Scientist: The target is a profilin from a rosid plant, with this sequence: MSWQTYVDDHLMCDIDGHHLTSAAIVGHDGSVWAQSSNFPQFKPEEIAAIMKDFEEPGSLAPTGLHLGGTKYMVIQGEPGAVIRGKKGSGGVTVKKTGQALIFGIYDEPLTPGQCNMIVERLGDYLIDQGL

The binder is a nanobody, and the starting design is: EVQLVESGGRLVRTGGSLRLSCAASGDLRFIAVIGWFRQAPGKEREVVAEILLYTGKTWHADFVKGRFTISRDNAKNTVYLQMNSLKPEDTAVYYCAAEQLYAGGTSEIHWGQGTQVTVSS

How does it sit on the target?

Colleague: All structures and binding effects here are computed predictions, not experimental measurements. Residues are numbered sequentially along each chain, without an antibody scheme.

The nanobody lies mainly against profilin's two terminal helices and nearby loops. In CDR1, F30 rests on target Q129 and L131, and V33 on target M1. In CDR2, L52 meets target T5, T55 meets target H10, and Y54 nestles among target Y6, H10, L122 and Y125. In CDR3, E99 hydrogen-bonds to the backbone of target M1, L101 covers target S2, W3 and Y6, the Y102 backbone hydrogen-bonds to target W3, and A103 sits against target W33 and Q99.

Each trial makes a replacement in the parent, meaning the best binder so far, and only improvements carry forward.

Scientist: Does G104W, in CDR3, give the target a stronger partner than the parent?

Colleague: No, a weaker one is predicted. The glycine only grazes target W33, and with tryptophan the binder has no reliable placement. Glycine permits backbone angles that other residues resist, so the loop may need that freedom, or it may lack room for an indole ring.

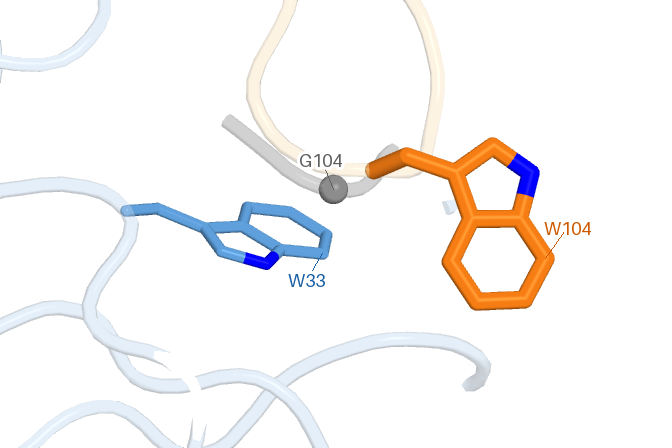
G104W is shown beside target W33, with the old residue gray, the new side chain orange and the target blue. In every panel, a dashed line is a polar contact in that particular model; only those that persist from model to model count as bonds in the text.

Scientist: Is it true that A32W, in CDR1, would leave binding unaffected?

Colleague: No, binding is expected to drop. The alanine lightly touches target Y6, while the tryptophan variant gives no trustworthy complex. A light contact need not mean there is space to fill, and the large ring may crowd the target's first helix.

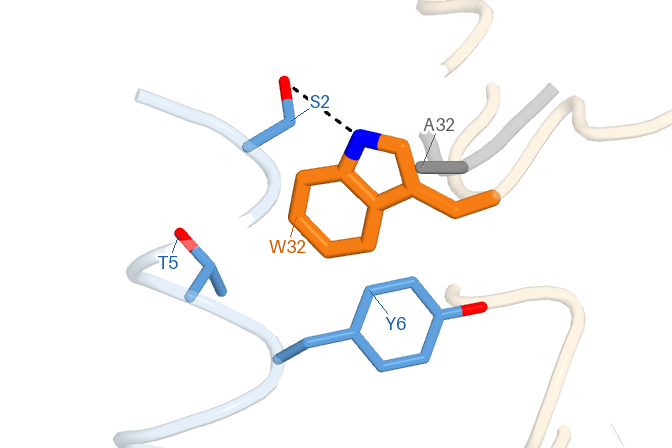
A32W is shown with target S2, T5 and Y6.

Scientist: Would the nanobody bind better or worse after G104Y?

Colleague: Worse, by the prediction. Tyrosine could in principle stack on target W33, which the glycine hardly reaches, but no dependable binding mode emerges. Its ring plausibly meets the same difficulty as tryptophan's.

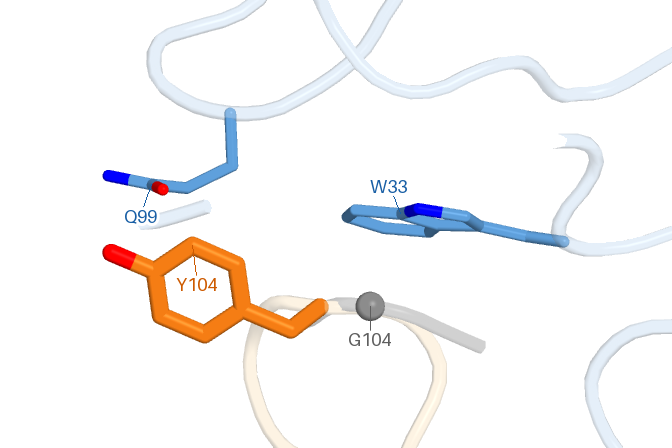
G104Y is shown with target W33 and Q99.

Scientist: Does A103L, next door in CDR3, make a stronger partner?

Colleague: No, it is modelled as a weaker one. Alanine's methyl group fits against target W33 and Q99, whereas with leucine the binder's position is uncertain. Leucine offers more hydrophobic surface, but that helps only if there is room to bury it.

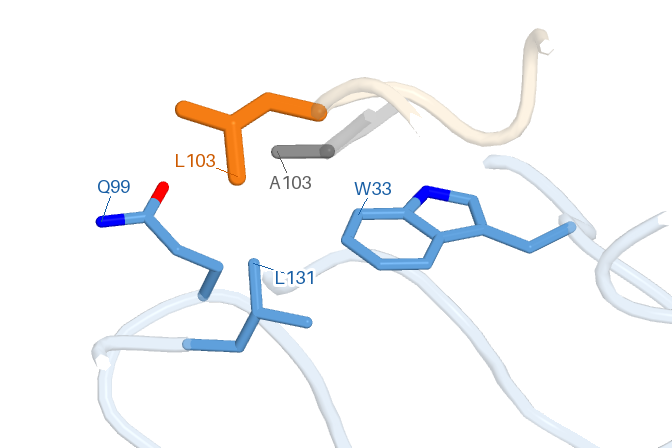
A103L is shown with target W33, Q99 and L131.

Scientist: Would A103M leave binding unaffected?

Colleague: No, predicted binding falls. Methionine is unbranched and more adaptable than leucine, yet no convincing arrangement replaces alanine's fit on target W33 and Q99. Flexibility apparently does not make up for the added length.

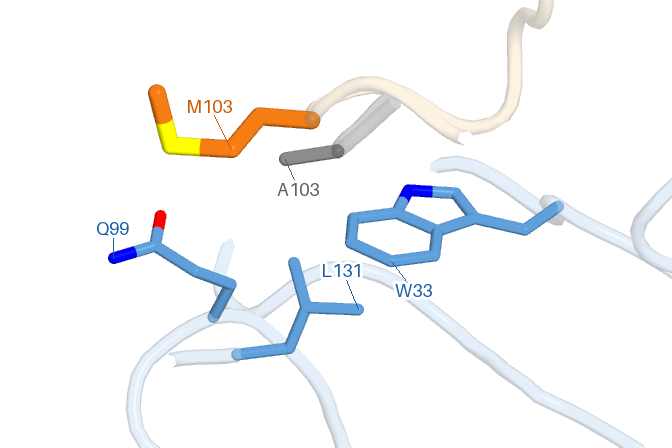
A103M is shown with target W33, Q99 and L131.

Scientist: Is binding better or worse after G104M?

Colleague: Worse, as computed. The glycine's faint contact with target W33 gives way to a complex too uncertain to read. Since a flexible chain loses ground just as the aromatic rings do, I infer that this position favors glycine's small size or backbone freedom.

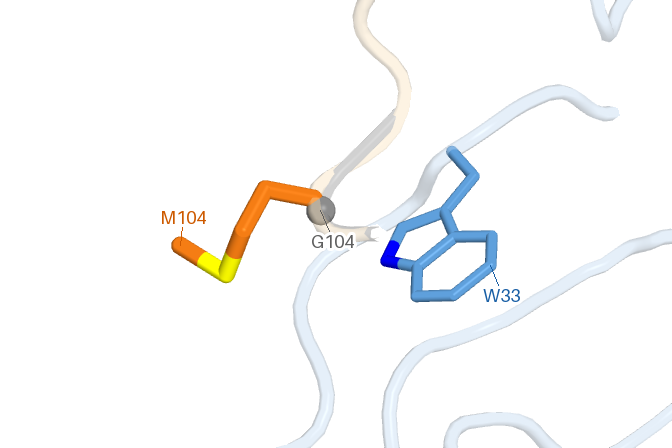
G104M is shown with target W33.

Scientist: Does G105V, also in CDR3, give the target a stronger partner?

Colleague: No, the prediction is a weaker one. This glycine skims target W3 and W33, and the valine variant cannot be placed with confidence. Valine branches close to the backbone, which could distort the loop where it passes those tryptophans.

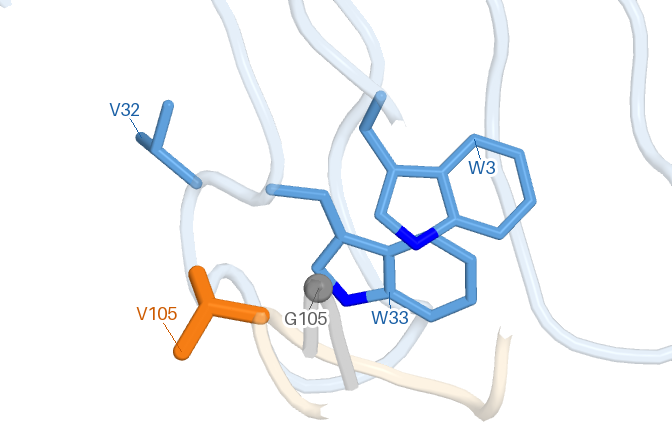
G105V is shown with target W3, V32 and W33.

Scientist: Is it true that A103T would make no difference to binding?

Colleague: No, modelled binding declines. Threonine is only modestly larger than the alanine lying on target W33 and Q99, but its variant also lacks a reliable bound structure. The fit may be tight enough that even a small branch is too much.

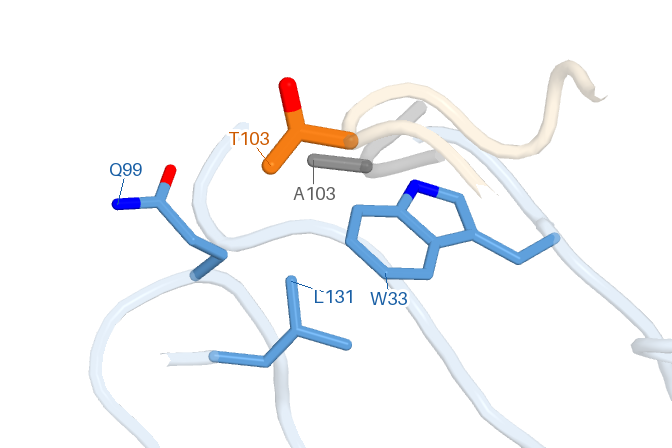
A103T is shown with target W33, Q99 and L131.

Scientist: Would the nanobody bind better or worse after A103F?

Colleague: It is expected to bind worse. Alanine's contacts with target W33 and Q99 are traded for an unresolved placement, with no evidence of ring stacking. Aliphatic, polar and aromatic replacements all lose here, which points to size as the likely common problem.

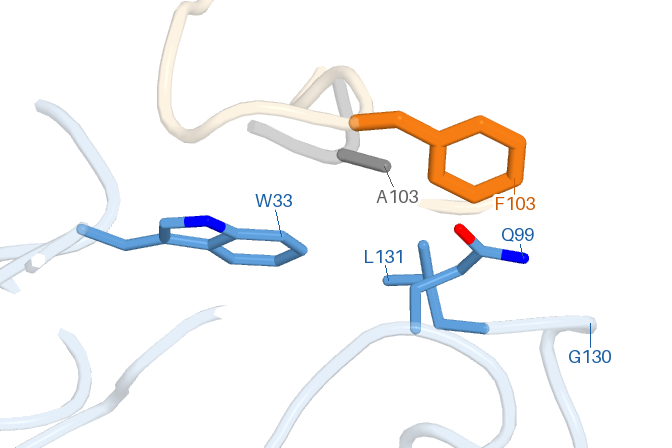
A103F is shown with target W33, Q99, G130 and L131.

Scientist: Is the G105F variant a stronger partner than the parent?

Colleague: No, it is computed to be weaker. Glycine brushes target W3 and W33, but putting a phenyl ring there yields no credible complex. Together with valine, this suggests that the loop passes the target best without a side chain here.

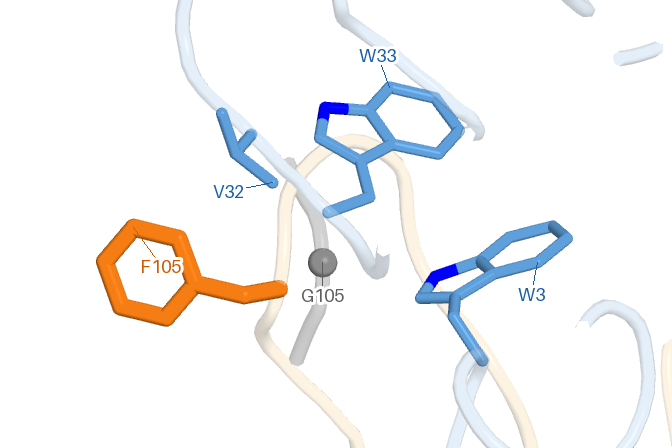
G105F is shown with target W3, V32 and W33.

Scientist: Would A32G leave binding unaffected?

Colleague: Yes, essentially unaffected in the prediction. Glycine keeps the same marginal contact with target Y6 as alanine, so the methyl group seems to contribute little. The position tolerates shrinking, though not tryptophan. With no gain, the starting design remains the parent.

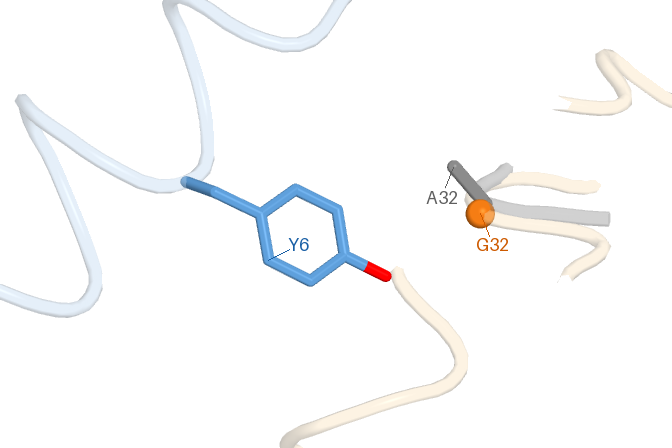
A32G is shown with target Y6.

Scientist: Does L53D, in CDR2, give the target a stronger partner?

Colleague: Yes, a far stronger one is predicted. Leucine scarcely reaches target Y125, while aspartate lies against it and forms a hydrogen bond. A carboxylate is a good acceptor for a tyrosine hydroxyl, so a specific polar contact probably suits this spot better than a loose hydrophobic one. Elsewhere, binder F30 gains contact with target Y125, and binder L101 loses contact with target S2. The L53D variant becomes the parent.

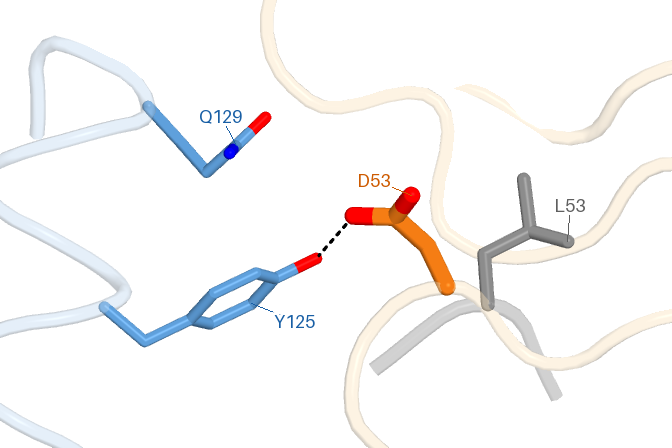
L53D is shown with target Y125 and Q129.

Scientist: Is it true that the neighboring replacement Y54N would leave binding unaffected?

Colleague: No, predicted binding drops sharply. In the parent, the tyrosine touches target Y6, H10, L122 and Y125, bridging both helices, and hydrogen-bonds to the backbone of target L122. With asparagine there is no dependable placement. It can form hydrogen bonds, but is presumably too short to reach that backbone or fill the ring's space.

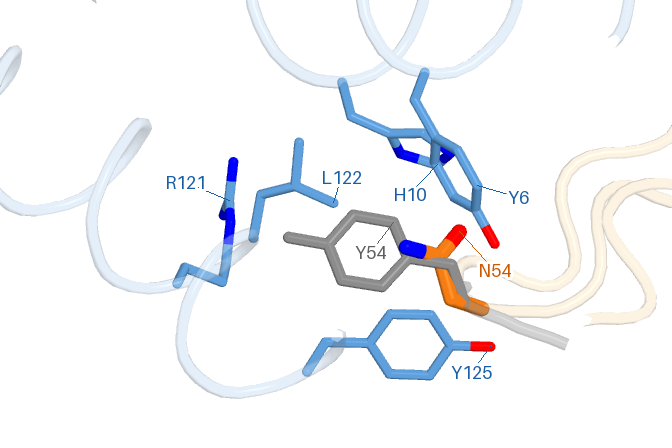
Y54N is shown with target Y6, H10, R121, L122 and Y125.

Scientist: Would the nanobody bind better or worse after F30Y, in CDR1?

Colleague: Much worse, as modelled. In this parent the phenylalanine is surrounded by target W3, Y6, Y125, L126, Q129 and L131, and its backbone hydrogen-bonds to target Q129. The tyrosine variant has no well-defined binding mode. Its added hydroxyl may clash in that largely hydrophobic pocket, or be buried without a partner.

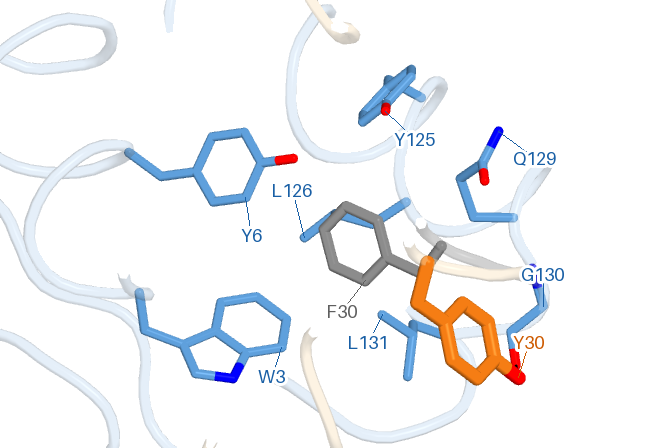
F30Y is shown with target W3, Y6, Y125, L126, Q129, G130 and L131.

Scientist: Does F30G make a stronger partner than the parent?

Colleague: Yes, it is predicted to be stronger. Glycine gives up the ring's contacts but keeps the backbone hydrogen bond to target Q129. Binder R29 now leans on target Q129, and binder L101 regains target S2. The contacts alone do not explain why losing so much packing helps. Perhaps a ring here strains the fit and glycine lets the loop settle, which would also agree with the tyrosine result. F30G joins L53D in the parent.

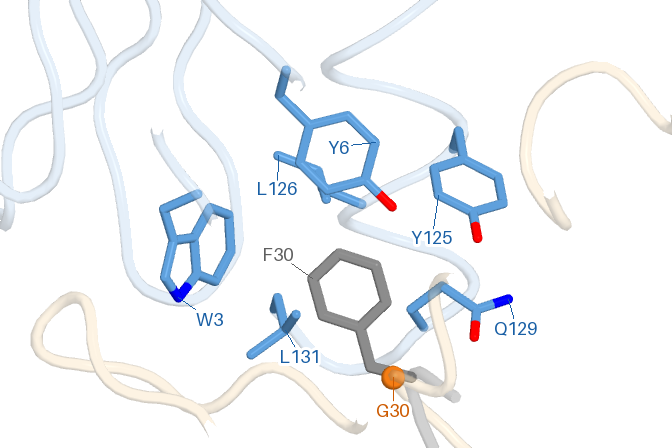
F30G is shown with target W3, Y6, Y125, L126, Q129 and L131.

Scientist: Would Y54L leave binding unaffected?

Colleague: No, computed binding falls steeply. Leucine still touches target Y6, H10 and Y125, but loses the tyrosine's contacts with target R121 and L122, including the backbone hydrogen bond. Binder A32 gains contact with target Y6, while target M1 loses its contact with binder L52 and its hydrogen bond with binder E99. Neither leucine nor asparagine substitutes, so the site seems to need tyrosine's combination of a broad ring and a polar tip.

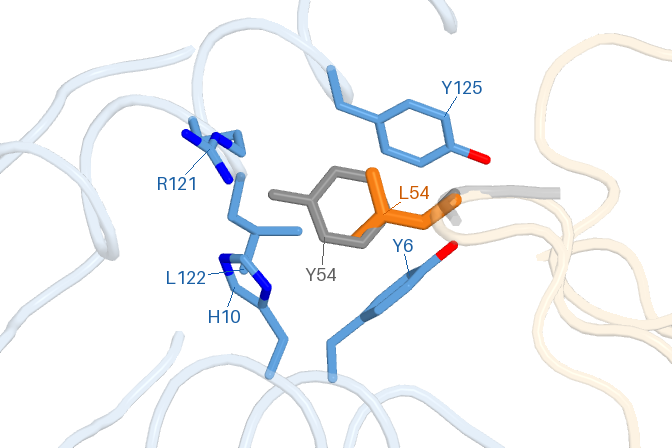
Y54L is shown with target Y6, H10, R121, L122 and Y125.

Scientist: Is binding better or worse after L101Y, in CDR3?

Colleague: Far worse, according to the prediction. Leucine lies across target S2, W3 and Y6, and with tyrosine the binder cannot be reliably positioned. The longer, rigid side chain may not fit at the start of the helix, where the adjacent binder Y102 backbone bonds to target W3. The parent keeps its leucine.

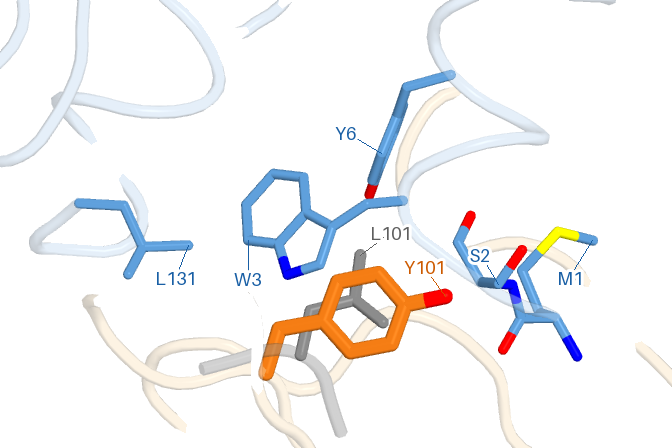
L101Y is shown with target M1, S2, W3, Y6 and L131.

Scientist: Which design ranks highest overall?

Colleague: The one carrying L53D and F30G. It is predicted to bind far better than the start, with moderate confidence in its modelled interface. Its sequence is: EVQLVESGGRLVRTGGSLRLSCAASGDLRGIAVIGWFRQAPGKEREVVAEILDYTGKTWHADFVKGRFTISRDNAKNTVYLQMNSLKPEDTAVYYCAAEQLYAGGTSEIHWGQGTQVTVSS

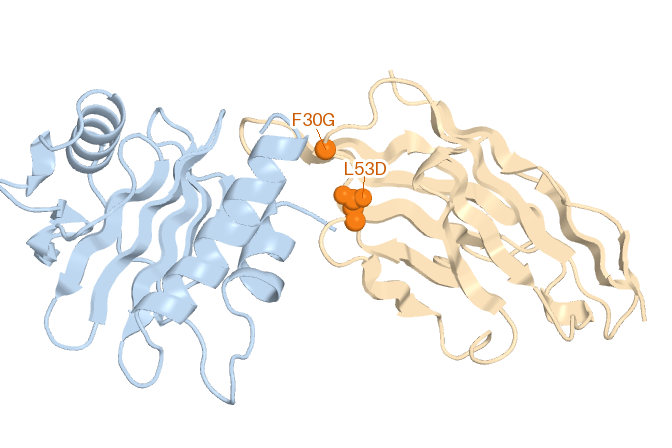
The whole final complex is shown with the target pale blue, the binder pale orange and the side chains that differ from the start as orange spheres.

Scientist: So what does this target want from a binder?

Colleague: The predictions favor a tyrosine at binder position 54, spanning the two helices and bonding to the backbone of target L122, with an aspartate at 53 bonding to target Y125. They favor leucine over tyrosine at binder 101, against target S2, W3 and Y6. Binder V33, L52 and E99 gather around target M1, though no trial tests them.

Much of the remaining interface relies on the binder's backbone, with G30 bonding to target Q129, and Y102 and T106 to target W3. Small residues are favored nearby in the binder: glycine at 30, alanine or glycine at 32, alanine at 103, and glycine at 104 and 105. The predictions argue against shortening binder Y54, placing aromatic rings at binder 30 or 32, and adding bulk to the stretch of CDR3 that faces target W3 and W33.